The target was a beta-hydroxyacyl-ACP dehydratase from Alistipes.

Target sequence: MLEGLYTCIARNGDKTRLEADISLNAAHPLFEGHFPGKPVLPGVCQLHIVKELIELHTGRSVNCRSVRELKFLSPIVPPHDILLRINFILNMTDNGIILQGTISTGDVQKTKIKATFV

Starting nanobody, numbered sequentially along the chain: QVQLVESGGGLVQAGGSLRLSCAASESISSLFIIGWFRQAPGPEREFVATINLIENRDYYRNSVKGRFTISRDNAKNTVYLQMNNMKPEDTAVYYCAAVKRVETRRGRAKEYWGQGTQVTVSS

Folding the sequences together gives this model.
């Protein structure tokens, strides 16, 4: 269960842009004992966070239809990575929401993503 | 710019208690998150406890639940960590950290860290 994994502490943007700051809950069971010595935010959890941020931003339910690019440039490791910056460009189309952008900590890009949500 | 100053560290016998303080240069109520992290000998810094002011909830690392208590005094702009029944594995440098909004137009946030205070638990 991913409840309590993160808090969206700021969100901004419009129909073409989604910017957000989120804070990971380092006390979440996912990070204790799951990868001894190296707690890492799994890629599937990152996609789930993106889905939820899109739903918050648009006010409607969506699902990931396709992922054209998902590059894990470096691992997201709490507690060193307690604040994540989300910066996405959105294209609202008849066939869904095409997004691309990054998840970063400070000035370091951690993940690059291109995906379509419907 | 938030400045965070830790105090209260020192040497304690196993089973003993210490209380750490983190004085913030701004009102605690204006922060999103504030709390404690620690680093034992080795490369990894680990979460200990935080107050999440957006959710109005406290969070604890599982290994310190029931032994450590985080609290705040808004009038003094201070967050405390009461550490009871301490164990040798609690030996570390303890850091205070906070997250605050820094750009209202863009909704940006930034994290701030203190200098750390040494806690040593002897057997």
């Amino acid at each position: 269960m991913l409840e309590g994994l993160y808090t969206c502490i700021a969100r901004n943007g419009d129909k073409t842009r989604l910017e957000a700051d989120i804070s990971l809950n380092a006390a979440h069971p996912l990070f204790e004992g799951h990868f001894p010595g190296k707690p890492v935010l799994p890629g599937v959890c990152q996609l789930h966070i993106v889905k939820e941020l899109i739903e918050l931003h648009t006010g409607r339910s969506v699902n990931c239809r396709s992922v054209r690019e998902l590059k894990f440039l470096s691992p997201i490791v709490p507690p060193h990575d307690i604040l994540l910056r989300i910066n996405f460009i959105l294209n609202m189309t008849d066939n869904g929401i095409i997004l691309q952008g990054t998840i970063s900590t400070g000035d370091v890009q951690k993940t690059k993503i291109k995906a379509t949500f419907v | 710019q938030v400045q965070l100053v830790e105090s209260g560290g020192g040497l304690v016998q196993a089973g003993g208690s210490l209380r750490l303080s983190c004085a913030a240069s701004e009102s605690i109520s204006s922060l999103f998150i504030i709390g404690w992290f620690r680093q034992a000998p080795g490369p990894e810094r680990e979460f200990v406890a935080t107050i999440n002011l957006i959710e109005n909830r406290d969070y604890y690392r599982n290994s310190v639940k029931g032994r450590f208590t985080i609290s705040r005094d808004n009038a003094k702009n201070t967050v405390y960590l009461q550490m009871n029944n301490m164990k040798p594995e609690d030996t570390a440098v303890y850091y205070c950290a906070a997250v605050k909004r820094v750009e209202t137009r863009r909704g940006r946030a930034k994290e701030y860290w203190g200098q750390g205070t040494q806690v040593t638990v002897s057997s």

All structures and binding outcomes here were predicted from models of the interface, and none was measured.

The first mutant carried Gly107→Asp in the binder's CDR3, and predicted affinity fell sharply. The glycine had sat at the edge of contact with the target's Ala10, Asn12, Asp21 and Arg85, whereas the mutant had no reliable binding pose. Aspartate may have crowded this spot, brought its charge too near Asp21, or restricted a backbone that needed glycine's freedom.

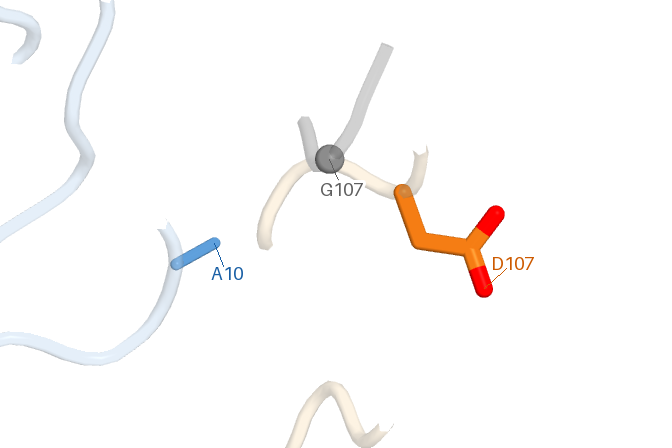
Gly107→Asp near the target's Ala10, with the old side chain in gray, the new one in orange and target residues in blue. Each close-up shows one of several predicted models, with close polar atoms joined by dashes; the discussion ignores those that don't recur across predictions.

Val99→Ile, Thr104→Asp and Arg106→Gly, made together in CDR3, were predicted to strengthen binding. Valine had only grazed the target's Ile9, Ile82 and Leu83, while the larger isoleucine rested against these hydrophobic side chains. Position 104 made no lasting contact either way. Position 106 gave up a salt bridge to the target's Glu19 and formed a backbone hydrogen bond to Asn12. The binder's Arg108 took over Glu19 and gained contacts with Ala20 and Asp21, though some packing elsewhere was lost. No single substitution could be credited, and all three entered the working design.

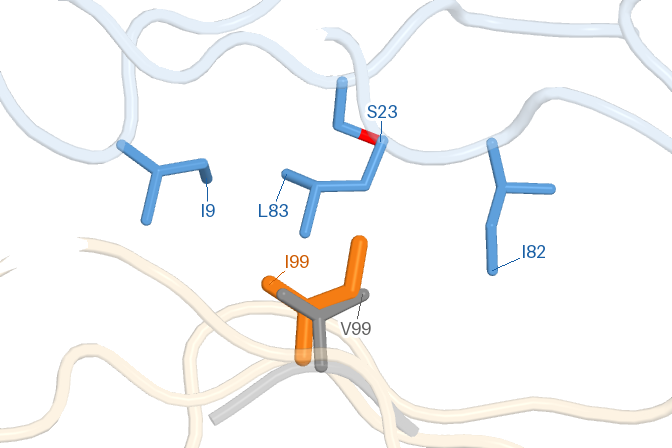
Val99→Ile beside the target's Ile9, Ser23, Ile82 and Leu83.

Arg101→Met, also in CDR3, scored far below the working design. The arginine had made only glancing contact with the target's Ile9, Ala10 and Asn12, yet the complex could not be modelled with confidence without it. Such light contacts did not explain the loss, although the arginine may have helped shape the loop.

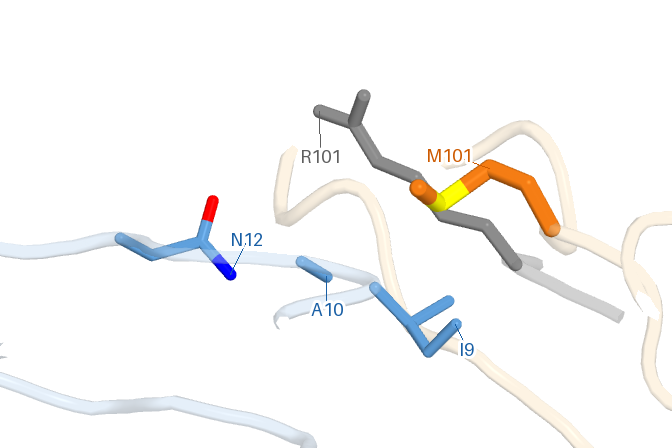
Arg101→Met near the target's Ile9, Ala10 and Asn12.

With Arg108→Asn, the binder came out far behind in the prediction and had no dependable pose. This CDR3 arginine had formed salt bridges with the target's Glu19 and Asp21, and hydrogen bonds with Asn87 and the backbone of Ala20, despite the like charge of Arg85 nearby. Asparagine can form hydrogen bonds, but it is short and neutral and probably could not span the acidic pair.

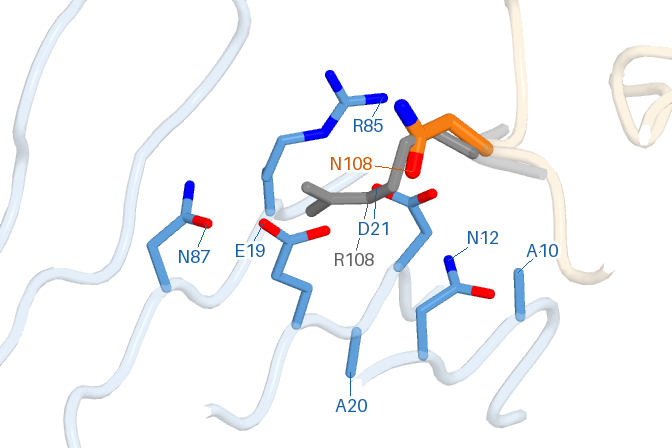
Arg108→Asn among the target's Glu19, Ala20, Asp21, Arg85 and Asn87.

Arg108→Trp was likewise expected to reduce affinity greatly. Tryptophan offered bulk but no charge to pair with the target's Glu19 and Asp21, and no convincing complex emerged. With both a smaller and a larger neutral residue faring poorly, the site appeared to need arginine's combination of reach, positive charge and hydrogen-bond donors.

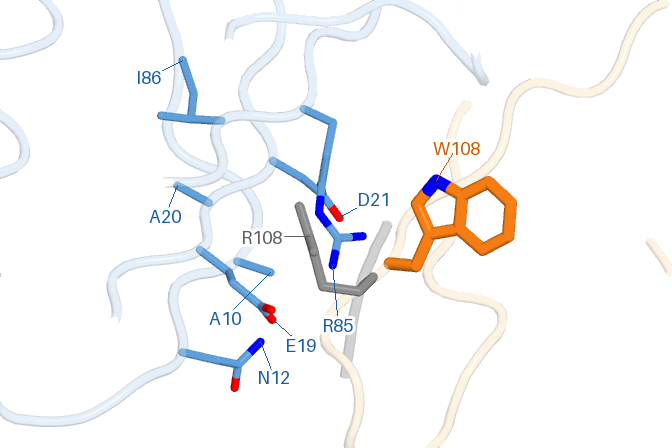
Arg108→Trp among the target's Glu19, Ala20, Asp21 and Arg85.

The next mutant combined Ile33→Pro in CDR1 with Ile54→Leu and Glu55→Arg in CDR2, and was predicted to weaken binding severely. Ile33 had brushed the target's Ile9 and Ser23, Ile54 had lain against Thr7, and Glu55 had hydrogen-bonded to that same threonine. The mutant's placement was uncertain. Proline could have distorted the backbone, or the CDR2 changes could have disturbed the hold on Thr7, but the effects could not be separated.

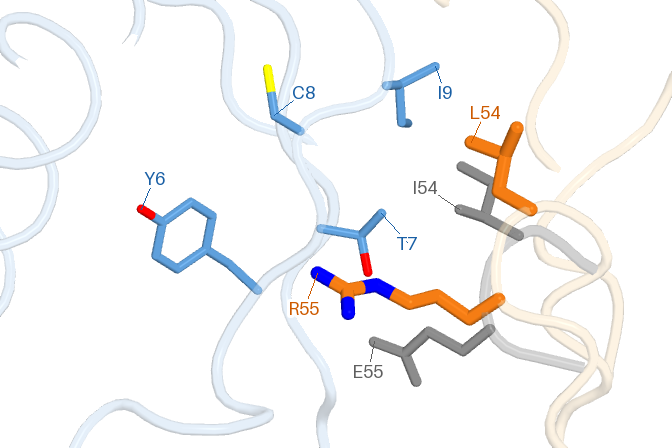
Ile54→Leu and Glu55→Arg beside the target's Tyr6, Thr7, Cys8 and Ile9.

Ala109→Glu in CDR3 brought a steep fall in predicted affinity. The alanine had nestled against the target's Ile9, Asp21 and Leu83 while its backbone hydrogen-bonded to Asp21 and Arg85. Glutamate, which gave no trustworthy pose, was probably too large for this space and would have set a negative charge beside Asp21.

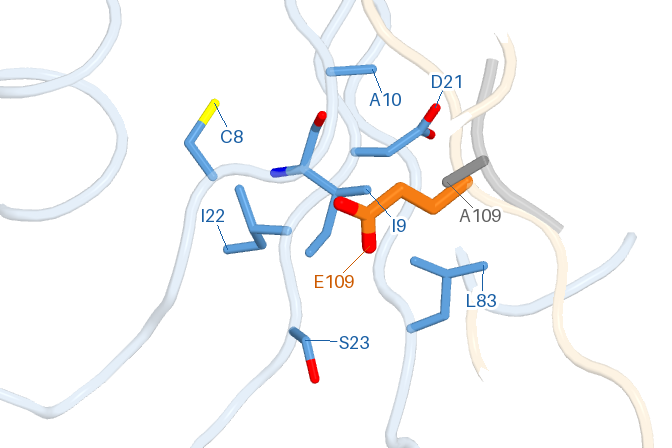
Ala109→Glu, laid onto the earlier design's pose, near the target's Ile9, Asp21 and Leu83.

At the neighboring position, Lys110→Tyr also scored far below the working design. The lysine had scarcely reached the target's Leu83 and Arg85, so lost contacts were a poor explanation for the mutant's lack of a clear pose. A rigid ring may have been hard to accommodate in this part of CDR3.

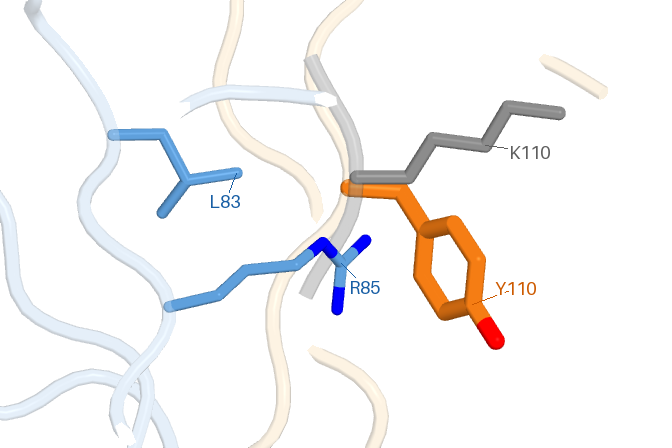
Lys110→Tyr, laid onto the earlier design's pose, near the target's Leu83 and Arg85.

Gly107→Ser was expected to reduce affinity. Where glycine had lightly touched the target's Ala10 and Asn12, serine made a backbone hydrogen bond to Asn12, and the binder's Val102 and Glu111 gained packing. However, Asn52, Ile54 and Glu55 in CDR2 all lost hold of the target's Thr7. As with aspartate, a side chain here seemed to disturb how the binder sat, and the local gain apparently did not cover the distant loss.

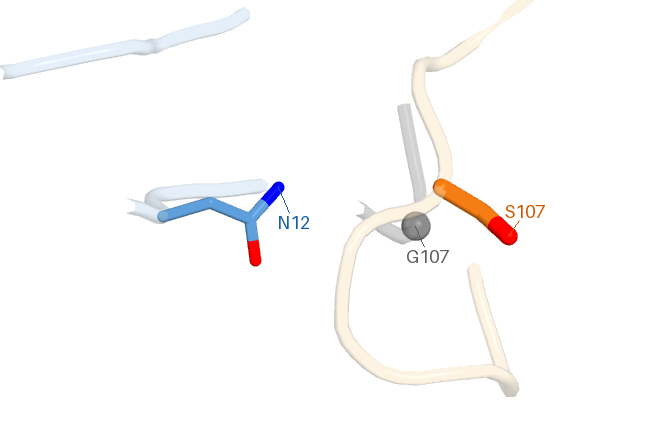
Gly107→Ser beside the target's Asn12.

Predicted binding weakened greatly with Tyr59→Leu in CDR2. The tyrosine had lain against Asn25 and Ala27 in a target loop, and the leucine mutant could not be placed reliably. A branched aliphatic side chain probably could not replace the ring's broad, flat surface.

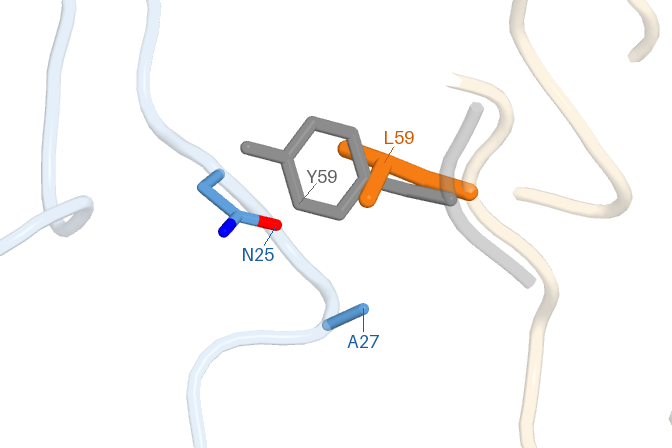
Tyr59→Leu beside the target's Asn25 and Ala27.

Arg57→Lys, a conservative CDR2 substitution, came out ahead in the prediction. Neither residue held any consistent contact with the target. Elsewhere, the binder's Arg45 came to rest on the target's Pro79, and its Glu111 on Leu83. The benefit was presumably indirect, and the contacts did not reveal how it arose. Lys57 joined the working design.

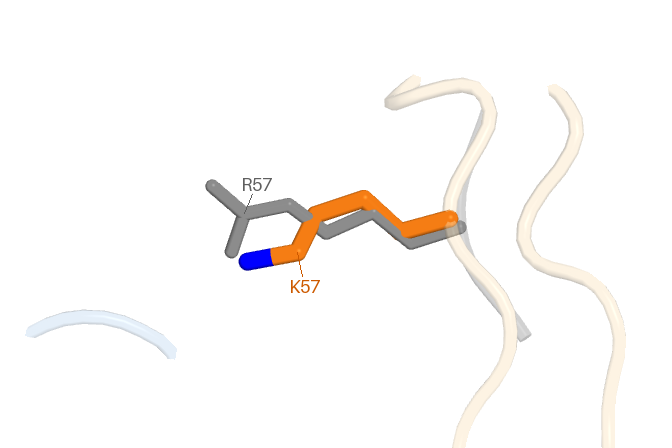
Arg57→Lys, with no target residue close enough to be drawn.

A mutant with Phe32→Glu in CDR1, Asn52→Leu in CDR2 and Arg108→Tyr in CDR3 fell far behind in predicted affinity and had no credible pose. Phe32 had contacted the target's Ile9, Asn52 had hydrogen-bonded to Thr7, and Arg108 had paired with Glu19 and Asp21. Given the earlier mutants at 108, losing the arginine could have been enough, so little could be inferred about the other substitutions.

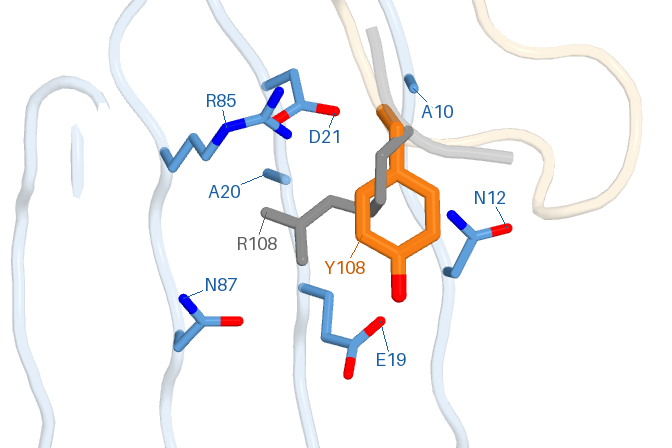
Arg108→Tyr, laid onto the earlier design's pose, among the target's Glu19, Asp21, Arg85 and Asn87.

Phe32→Ala on its own raised predicted affinity. Alanine still met the target's Ile9, so that contact did not require a ring. The binder's Glu44 gained contact with the target's His80, and its Val102 with Ala10, while Arg45 left Pro79 and both Glu111 and Trp113 left Ile82. The smaller side chain may have let the nanobody settle at a more favorable angle. Ala32 was carried forward.

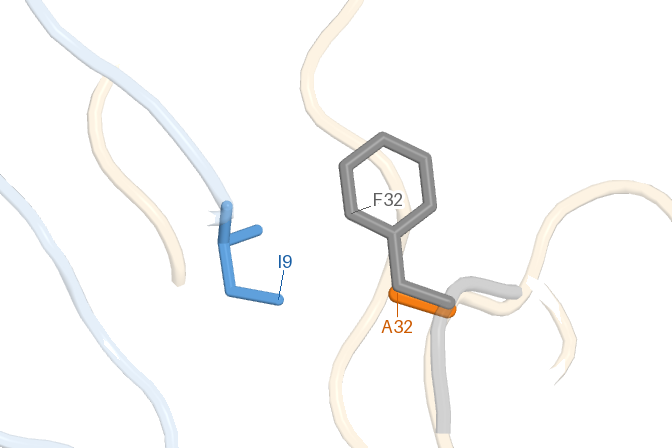
Phe32→Ala beside the target's Ile9.

Together, Glu55→Asp, Tyr59→Phe and Gly107→Ser were predicted to weaken binding. Aspartate, shorter than glutamate, lost the hydrogen bond to the target's Thr7. Phenylalanine preserved the contacts with Asn25 and Ala27, and serine kept the backbone bond to Asn12 that glycine by then also made. Either the lost bond or the serine, already unfavorable alone, could have contributed.

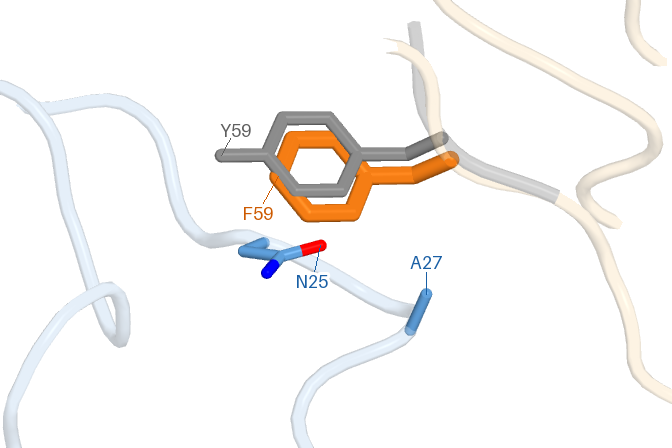
Tyr59→Phe beside the target's Asn25 and Ala27.

Arg105→Glu in CDR3 left predicted affinity essentially unchanged. Both residues only skimmed the target's Asn12. The binder's Glu111 regained contact with the target's Ile82, while its Phe37 slipped off Pro79. Tolerance of a charge reversal suggested that this side chain mostly faced solvent, and the working design kept arginine.

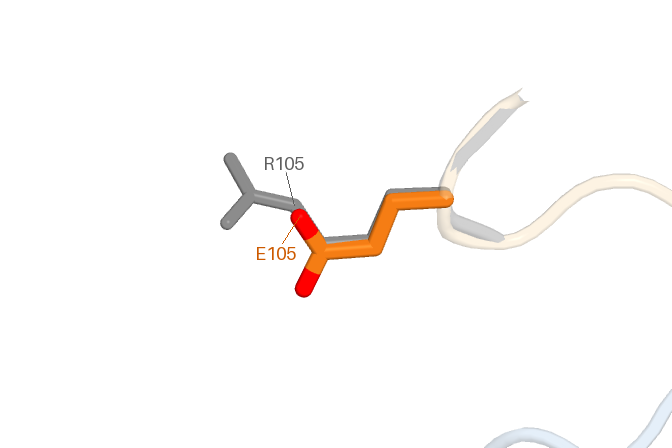
Arg105→Glu, with no target residue near enough to be shown.

Glu55→Gln in CDR2, with Ala97→Ser and Lys100→Gln in CDR3, scored about level with the working design. Glutamine at 55 retained the hydrogen bond to the target's Thr7, suggesting that reach mattered more than charge for that bond. Position 97 still had no stable target contact, and position 100 remained on the fringe of Ile9. None of these substitutions was kept.

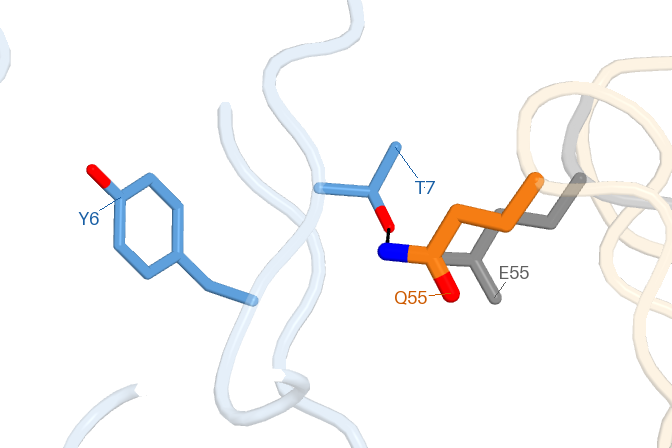
Glu55→Gln beside the target's Tyr6 and Thr7.

Gly106→Pro came out behind in the prediction. Glycine's backbone bond to the target's Asn12 gave way to proline packing against Ala10, Arg11, Asn12, Glu19 and Ala20. The loop rearranged: the binder's Asp104 bonded to Asn12, Gly107 switched from Asn12 to Asp21, and Arg108 lost its salt bridge to Glu19. The added packing apparently did not make up for the disrupted polar network.

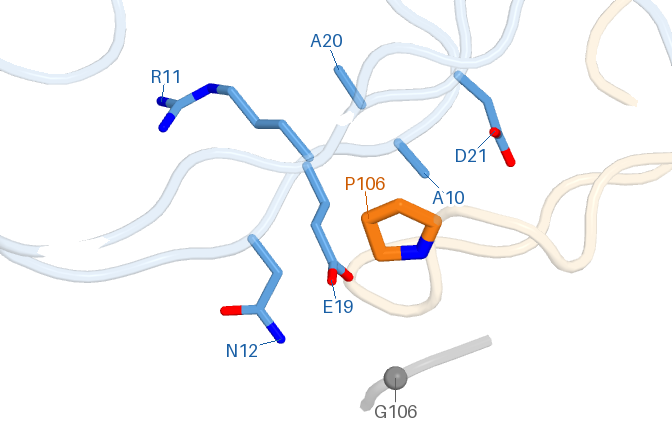
Gly106→Pro, with the old binder laid onto the new pose, near the target's Ala10, Asn12, Glu19 and Ala20.

Combining Gly106→Pro, Gly107→Ser and Arg108→Thr was expected to reduce affinity greatly. Proline again pressed against the target around Asn12 and Glu19, and serine's backbone bonded to Asp21 and Arg85 instead of Asn12. Threonine only grazed Asp21, leaving none of arginine's salt bridges or hydrogen bonds. That loss was a likely contributor, although the other substitutions had each been unfavorable alone.

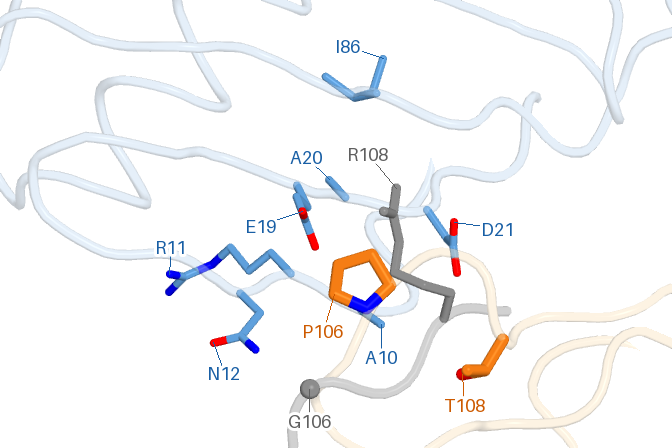
Arg108→Thr and Gly106→Pro among the target's Asn12, Glu19, Ala20 and Asp21.

The best design overall carried Phe32→Ala, Arg57→Lys, Val99→Ile, Thr104→Asp and Arg106→Gly. It scored far above the starting nanobody in predicted binding, with a confidently modelled interface.

Final sequence: QVQLVESGGGLVQAGGSLRLSCAASESISSLAIIGWFRQAPGPEREFVATINLIENKDYYRNSVKGRFTISRDNAKNTVYLQMNNMKPEDTAVYYCAAIKRVEDRGGRAKEYWGQGTQVTVSS

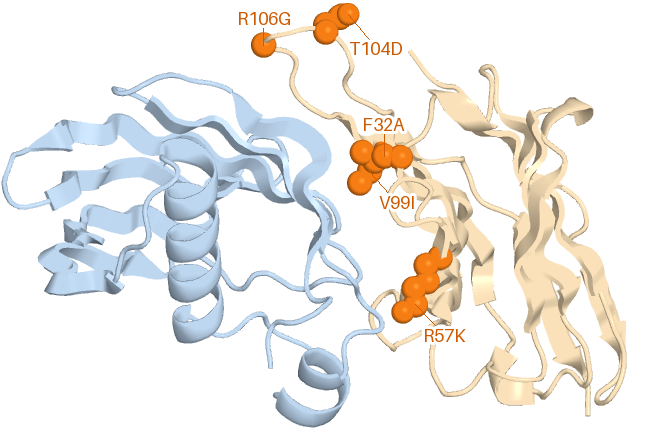
The final complex, with the target in pale blue, the binder in pale orange and side chains that differ from the start as orange spheres.

Against this target, the predictions favored a binder whose CDR3 lay closely along the exposed strands. Its clearest requirement was arginine at 108, pairing with the target's Glu19 and Asp21 and hydrogen-bonding to Asn87 and the backbone of Ala20 and Ile86. Around it, the models favored glycines at 106 and 107, whose backbones bonded to the target's Asn12, and a small residue at 109, fitting against Ile9 and Leu83 with backbone bonds to Asp21 and Arg85.

Beyond that loop segment, the favored design covered the target's Ile9 with isoleucine at 99 and a small alanine at 32. It held Thr7 with Ile54 and with polar side chains at 52 and 55, the latter as long as glutamate or glutamine. An aromatic ring at 59 suited the target's Asn25 and Ala27, while the framework's Phe47 covered Ala26 and Ala27 and its Phe37 covered Pro79 and Ile82.

The predictions argued against neutral replacements at 108, proline at 106, side chains at 107, a large acidic residue at 109 and leucine at 59. They also favored keeping Arg101 and Lys110 despite their light contacts, and choosing lysine over arginine at 57, whereas position 105 tolerated either charge. Above all, they favored preserving the salt bridges at 108 and the hold on Thr7, since mutants that traded these for new contacts came out behind.